# Tuning a minibinder against an actinomycete GAF domain-containing protein

The target is a GAF domain-containing protein from Actinomycetes, possibly just one domain of it: MAVYRAPMRSRSDEIDAHATRDRARRLGLCGFGRLTKSPAEQESLNRRVTRFTEVENGSFVWTRDDEGLFWLGRITGPYEYDTDDAAAAVDLVHVRPCDWLAEPLLEPNVPAAVIETFRRGGRNFQQTHHPSVDAETQRIWDSQRET

The starting design is a 94-residue minibinder: MSEEERQRRRTLLFNFKFLIAGLKQFIRERKKAGGKEREKIDASYERHKKAAKLLFKLKARIIKEFGEDPEIEREAKELIKLLEEYERLLKRSR

In silico complex, binder last:
């Protein structure tokens, strides 16, 4: 399955990214916000929403929290625009259901391609393209979800 | 034990075992290495050391919520031992 990164960090500096990611993990969501700083950003956002709706169910998602810990999830359902005021408050309104592992992974346990994509920074939901990342992510998921 | 508790303990143990395996390898390789190779191993160690600090915070949270676990405690003690061993290697080089 394809592997994505989801920084879940609003374009607005007034929105606390910790709160955004906390809502996502607490409610089993992944996604991004609607706030933009320019018309050009709005056009980019529109394209990203379209691509997000097309992501295959079962695709993996990585996010990195403020402490440098990595969280792994799996997209489990279709796109929804979240109209809850609480979603707008943390700028997490373009969402899909996401099944997150209950605990984070330490950086040394995370695929190198994932670490690199977050090290470069940025705020966009993006696919992580690397020959081995899909297999490495699948192996981690299976090892943590086996009984 | 709930399924959530089981999953959280499993991931915590996975994190411990991975750092332990890495430190054992770093200790062996550092004893043979010199120059720039040693510097690279020391940099890898520092990343593991930083990760270990976060891991002990995660352990503390899980222990507070679900109670003590002998397997987790054994892994934590082993990790501390290896960190102390590596620190002794660093001091001998200075």
């Amino acid at each position: 399955m394809a592997v994505y990164r989801a920084p879940m960090r609003s374009r607005s500096d007034e929105i606390d990214a910790h709160a955004t990611r906390d809502r996502a993990r607490r409610l089993g969501l992944c996604g991004f916000g609607r706030l933009t700083k320019s018309p050009a950003e709005q056009e980019s956002l529109n394209r990203r929403v379209t691509r997000f709706t097309e992501v295959e169910n079962g695709s993996f998602v990585w996010t990195r929290d403020d402490e440098g810990l990595f969280w792994l999830g799996r997209i489990t359902g279709p796109y929804e625009y979240d109209t809850d005021d609480a979603a707008a408050a943390v700028d997490l309104v373009h969402v899909r259901p996401c099944d997150w592992l209950a605990e984070p992974l330490l950086e040394p346990n995370v695929p190198a391609a994932v670490i690199e994509t977050f090290r470069r920074g940025g705020r966009n939901f993006q696919q992580t393209h690397h020959p081995s990342v899909d297999a490495e992510t699948q192996r981690i998921w299976d090892s943590q979800r086996e009984t | 034990m709930s399924e959530e508790e089981r999953q959280r303990r499993r991931t915590l143990l996975f994190n411990f075992k991975f750092l332990i395996a890495g430190l054992k390898q770093f200790i062996r390789e550092r004893k043979k290495a010199g120059g720039k190779e040693r510097e690279k191993i020391d940099a890898s160690y520092e990343r593991h050391k930083k990760a270990a600090k976060l891991l002990f915070k995660l352990k503390a949270r899980i222990i507070k919520e679900f109670g003590e676990d002998p397997e987790i405690e054994r892994e934590a003690k082993e990790l501390i031992k290896l960190l102390e061993e590596y620190e002794r290697l660093l001091k001998r080089s200075r």

The site centers on the target's loop from Ala102 to Leu106, which leads into a helix bearing Pro108 and Asn109. Nearby lie Glu67, the strand residue Leu69, and the target's last helix, which carries Gln144. The binder meets this surface with its first two helices.

All structures and binding changes here come from a computational model, and none is measured. Each mutant is built on the best design so far, called the baseline, and compared with it. Replacements are always in the binder.

## 1. F14K

F14K greatly hurts predicted binding. Phe14, on helix 1, rests against the target's Leu105, Asn109 and Gln144, whereas the lysine mutant cannot be placed reliably. A flexible, charged chain is probably a poor substitute for a broad nonpolar ring here.

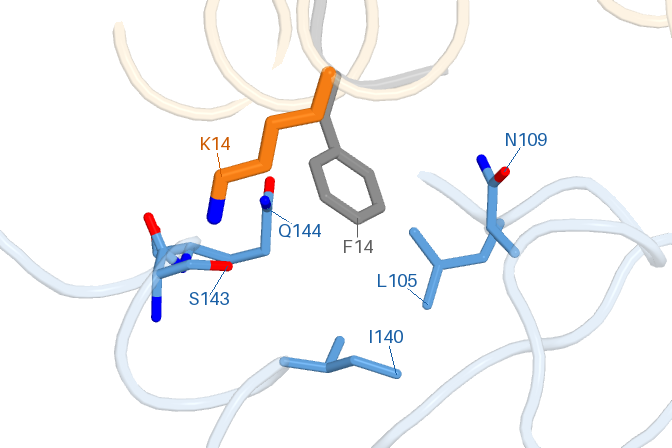
F14K overlaid on the baseline pose, with the old side chain gray, the new one orange, and target residues including Leu105, Asn109 and Gln144 blue. In every panel, a dashed line is a polar contact in that particular model; some don't hold up in repeat predictions, and the text doesn't count them.

## 2. L19Q

Against the baseline, L19Q is predicted to make a poorer binder. Leu19, on helix 1, covers the target's Leu106 and Pro108; with glutamine, the binding position becomes uncertain. Those nonpolar side chains offer an amide no hydrogen bonds, which may explain the loss.

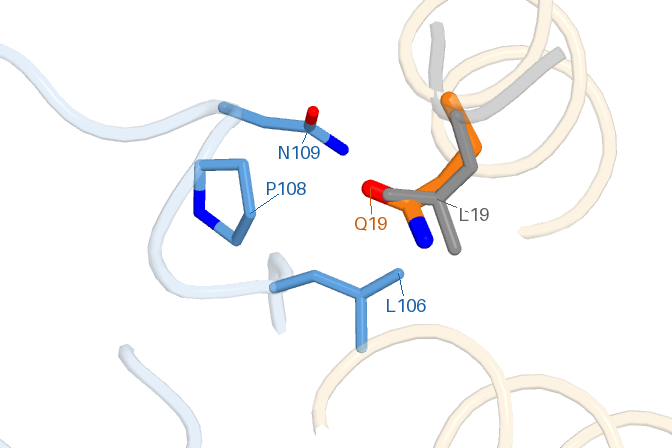
L19Q beside the target's Leu106, Pro108 and Asn109.

## 3. A51M

The A51M mutant is likely much looser than the baseline, by prediction. Ala51 meets the target's Leu106 and Pro108 from helix 2, and no dependable complex emerges with methionine. Both side chains are nonpolar, so lack of room is the likely problem.

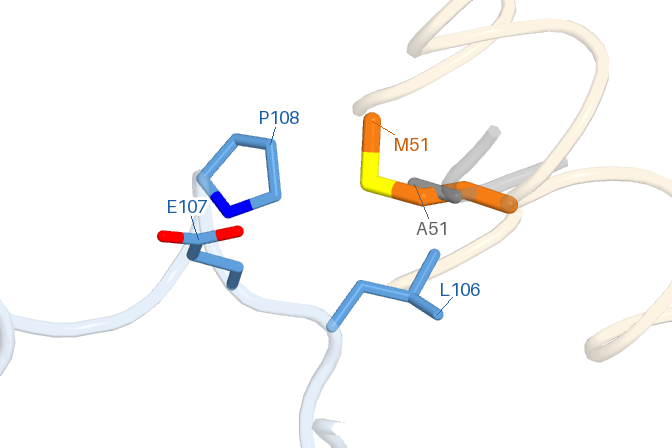
A51M with the target's Leu106, Glu107 and Pro108.

## 4. R61Q

If you make R61Q, predicted binding goes down. Arg61, on helix 2, forms a salt bridge with the target's Glu103. Neutral glutamine cannot supply that charge pairing, a plausible reason why the mutant has no well-defined pose.

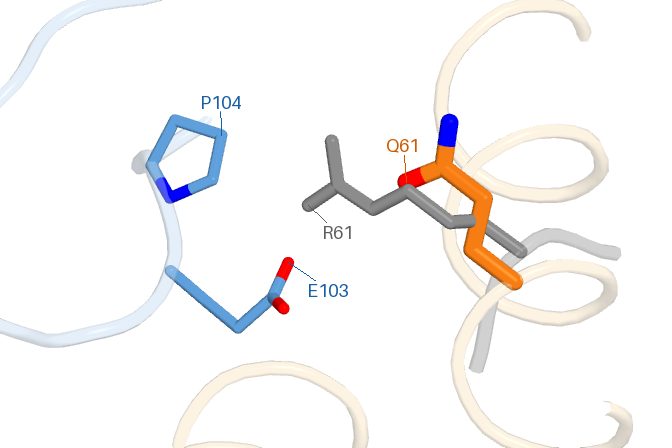
R61Q near the target's Glu103 and Pro104.

## 5. F14I

F14I sharply weakens modelled binding. The model cannot settle on a complex for this mutant either, so being hydrophobic seems insufficient at position 14. Isoleucine, smaller and branched near the backbone, probably cannot span the target's Leu105, Asn109 and Gln144 as the ring does.

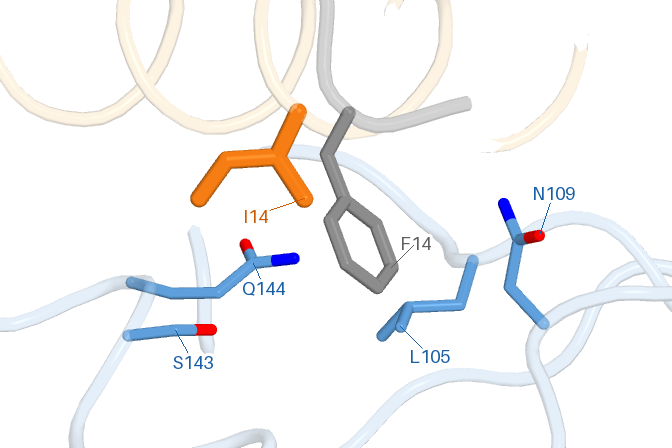
F14I among the target's Leu105, Asn109, Ser143 and Gln144.

## 6. G22D

G22D is predicted to give a far better binder, and it becomes the baseline. Gly22 has no lasting contact with the target, and Asp22 only grazes the target's Pro108, too little to explain the gain. Glycine favors helices poorly, so replacing it may steady helix 1.

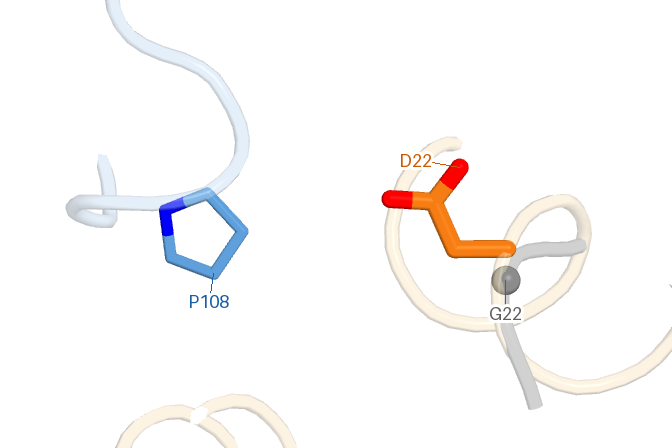
G22D next to the target's Pro108.

## 7. R47W

The prediction for R47W is much looser binding. Arg47, on helix 2, makes no consistent target contact, yet tryptophan leaves the pose unresolved. The contacts offer no explanation, though the bulky ring or the lost charge could matter.

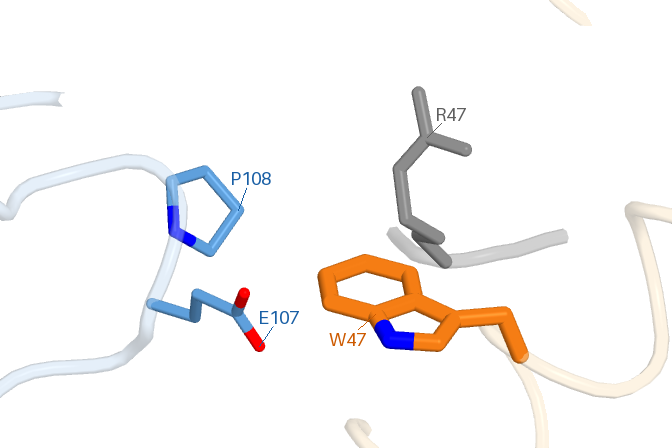
R47W with the target's Glu107 and Pro108.

## 8. Q7R

With Q7R, expected binding falls steeply. Gln7, on helix 1, just brushes the target's Arg145, and Arg7 brings a second positive charge close to it. Repulsion is the likely cause, and a new salt bridge from the binder's Arg61 to the target's Glu67 does not rescue the mutant.

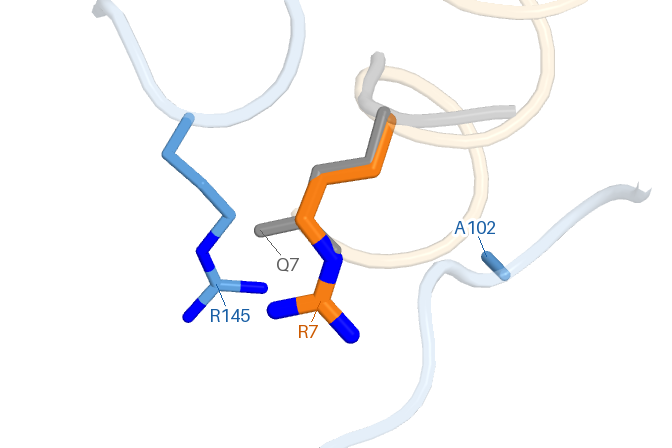
Q7R near the target's Ala102 and Arg145.

## 9. Q25E

Q25E neither helps nor hurts predicted binding appreciably, so the baseline stays. Neither side chain keeps in touch with the target from this spot on helix 1, which probably explains the indifference. Elsewhere, the binder's Gln7 settles against the target's Arg145.

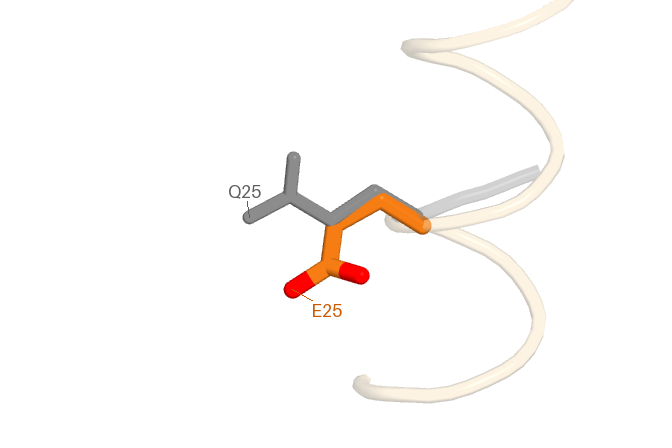
Q25E, with no target residue close enough to draw.

## 10. R10E, F18M and L54A

Together, R10E, F18M and L54A are predicted to make a poorer binder. On helix 1, Arg10 lies against the target's Gln144 and hydrogen-bonds to the backbone of Gln144 and Glu146. Glu10 loses those bonds and hardly reaches Gln144. Met18 keeps Phe18's contact with the target's Asn109.

On helix 2, Leu54's packing against the target's Leu69 gives way to Ala54's faint contact with Leu69 and Leu106. Lost hydrogen bonds and thinner packing may both contribute, but this mutant cannot separate them.

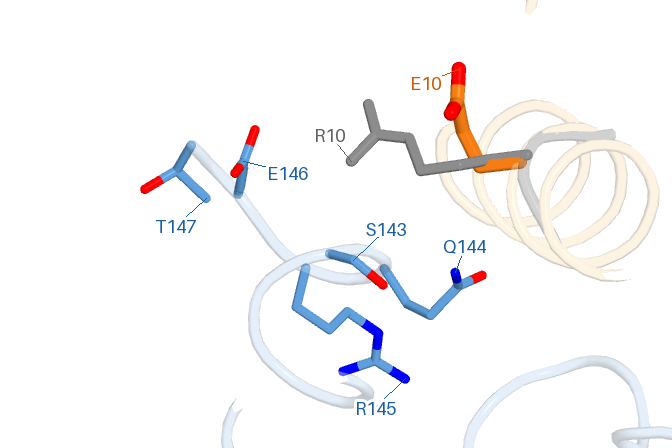
R10E alongside the target's Ser143 through Thr147.

## 11. R8H, F18D and L54N

The mutant combining R8H, F18D and L54N is predicted to be tighter and becomes the baseline. On helix 1, His8 keeps Arg8's packing against the target's Ala102 and Glu103, trading the salt bridge to Glu103 for a hydrogen bond. Asp18 still meets the target's Asn109, and Asn54 its Leu69. These similar contacts leave the gain unexplained, and no single replacement can claim it.

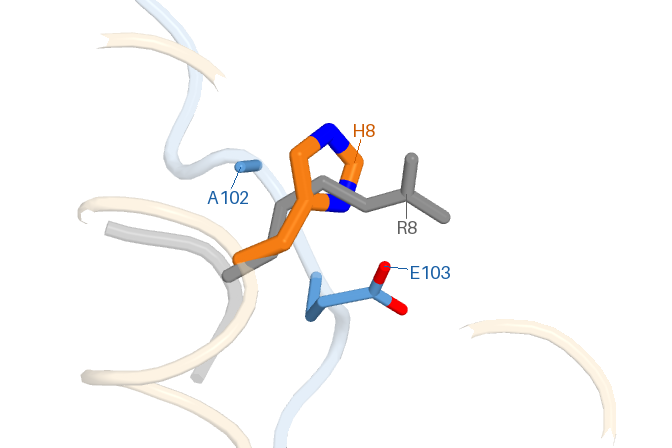
R8H beside the target's Ala102 and Glu103.

## 12. H8I

Make H8I, and computed binding drops sharply. His8 sits against the target's Ala102 and Glu103, while the isoleucine mutant finds no trustworthy pose. Arginine and histidine can both donate a hydrogen bond to Glu103 and isoleucine cannot, suggesting that this position needs a polar partner for the acid.

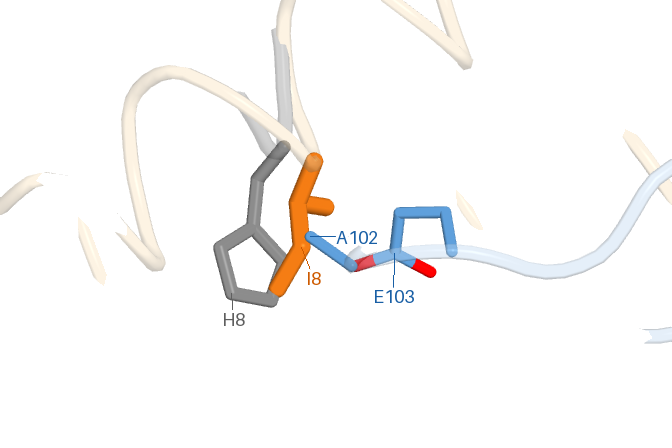
H8I laid onto the baseline pose, with the target's Ala102 and Glu103.

## 13. L55Q

L55Q does heavy damage to predicted binding. Leu55, on helix 2, presses against the target's Leu106, and glutamine leaves the complex in doubt. As at position 19, an amide seems ill suited to covering this leucine.

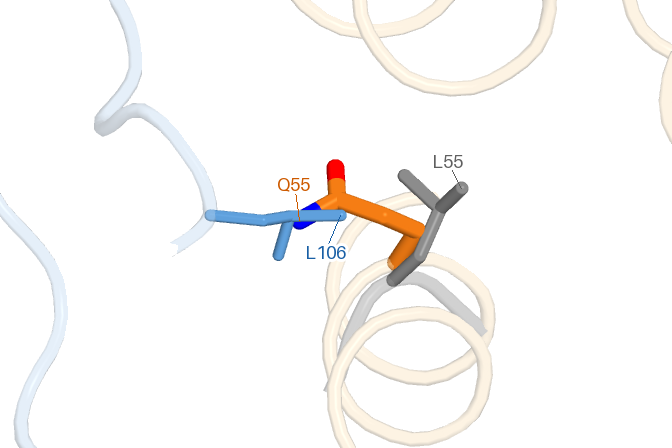
L55Q laid onto the baseline pose, with the target's Leu106.

## 14. F14V, N54Y and L58I

F14V, N54Y and L58I together are expected to leave a much poorer binder. Phe14 packs against the target's Leu105 and Gln144, but Val14 only skims Ser143 and Gln144. Tyr54 keeps Asn54's contact with the target's Leu69. On the same helix, Leu58 reaches both Leu69 and Pro104 of the target, and Ile58 only Pro104.

The binder's Asn15 also loses its packing on the target's Leu105 and its hydrogen bonds to Asn109 and the Leu106 backbone. Binder Arg10 gains a hydrogen bond to the target's Ser143 backbone and a salt bridge to Glu146, evidently without compensating. Earlier results make losing Phe14 a suspect, though its share is not isolated.

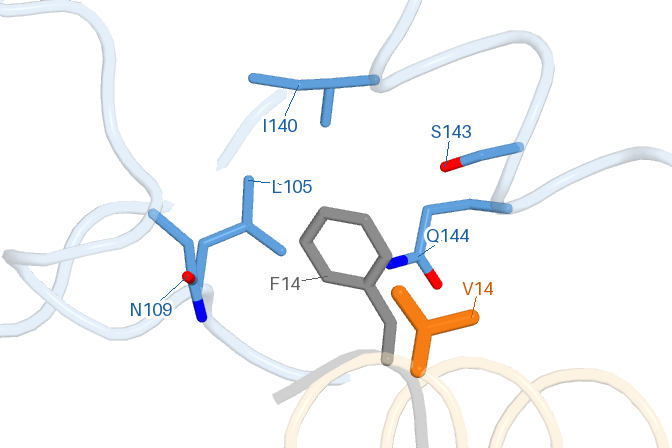
F14V among the target's Leu105, Asn109, Ile140, Ser143 and Gln144.

## 15. R61T

By prediction, the R61T mutant is far looser than the baseline. Short, neutral threonine cannot reproduce Arg61's salt bridge to the target's Glu103, and no reliable placement emerges. Together with the glutamine result, this points to a need for a long, positive side chain.

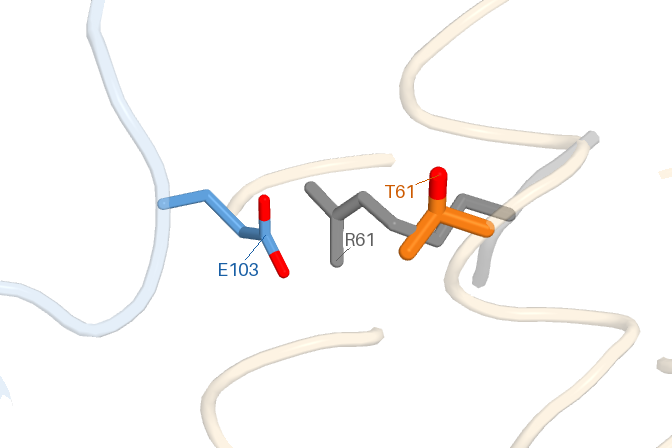
R61T near the target's Glu103.

## 16. N54L

If you make N54L, predicted binding goes up, and this mutant becomes the baseline. Both residues touch the target's Leu69, but leucine probably suits that nonpolar neighbor better. Since this restores the starting residue, the gain in mutant 11 likely came from one or both of the other replacements.

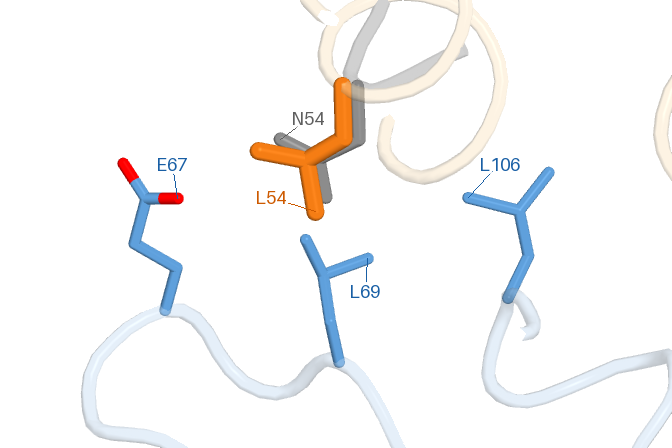
N54L with the target's Glu67, Leu69 and Leu106.

## 17. D18R

D18R helps modelled binding and is carried forward. Asp18 meets the target's Asn109, while Arg18 lies against both Pro108 and Asn109. The binder's Phe14 gains a backbone hydrogen bond to Asn109, although Ala51 loses contact with Pro108. Arginine's reach may help, and its charge may suit this acidic stretch of the target, though no salt bridge appears.

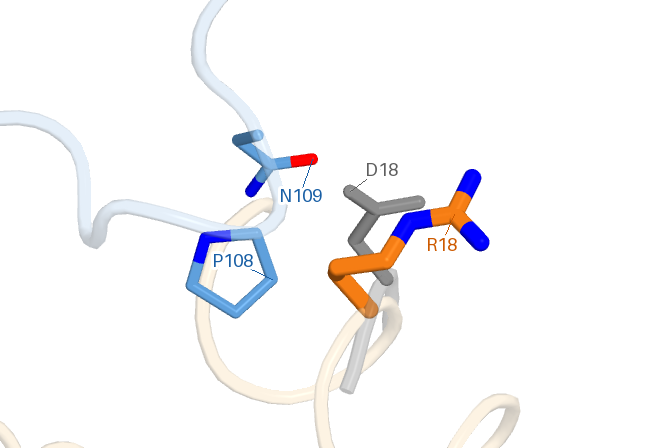
D18R beside the target's Pro108 and Asn109.

## 18. N15W

Against the baseline, N15W is predicted to make a far poorer binder. Asn15, on helix 1, nestles against the target's Leu105 and Leu106 and hydrogen-bonds to Asn109 and the backbone of Pro104 and Leu106. The tryptophan mutant has no convincing pose, probably because the ring crowds the loop and cannot recreate that network.

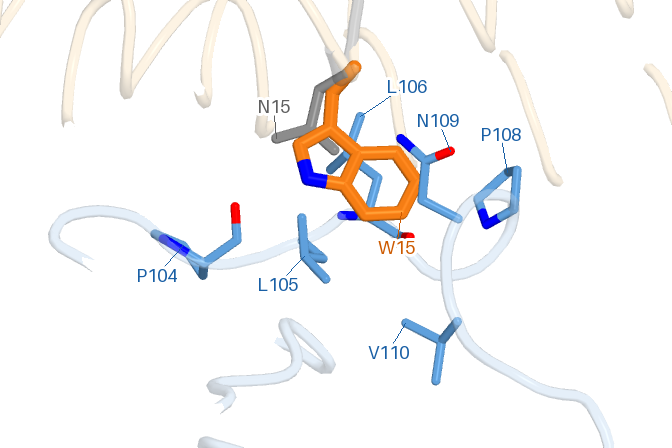
N15W laid onto the baseline pose, with target residues including Pro104, Leu105, Leu106 and Asn109.

## What this target wants

The best design is mutant 17, which differs from the start by R8H, F18R and G22D. Its modelled interface is confident, and its predicted binding is far better than the starting design's.

Its sequence is: MSEEERQHRRTLLFNFKRLIADLKQFIRERKKAGGKEREKIDASYERHKKAAKLLFKLKARIIKEFGEDPEIEREAKELIKLLEEYERLLKRSR

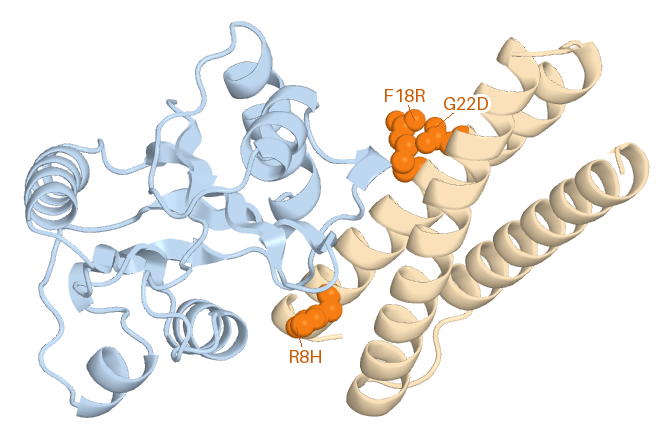
The final complex, with the target pale blue, the binder pale orange, and side chains that differ from the start as orange spheres.

The predictions favor close nonpolar packing. Binder Phe14 spreads across the target's Leu105, Asn109, Ile140 and Gln144. Binder Leu19, Leu55 and a small Ala51 surround the target's Leu106, while Leu54 and Leu58 cover its Leu69.

They also favor well-placed polar groups: a compact amide at binder position 15 for the target's loop backbone, and a hydrogen-bond donor at 8 and arginine at 61 for its Glu103. Arginine beats aspartate at 18, and aspartate beats glycine at 22. Binder Arg10 and Thr11 bond to the target's Gln144, and Lys57 pairs with its Glu67, though none of these was tested alone.

The predictions argue against shrinking or charging Phe14, putting glutamine against the target's Leu106, adding bulk at binder positions 15, 47 or 51, neutralizing Arg61, or bringing a positive charge up to the target's Arg145.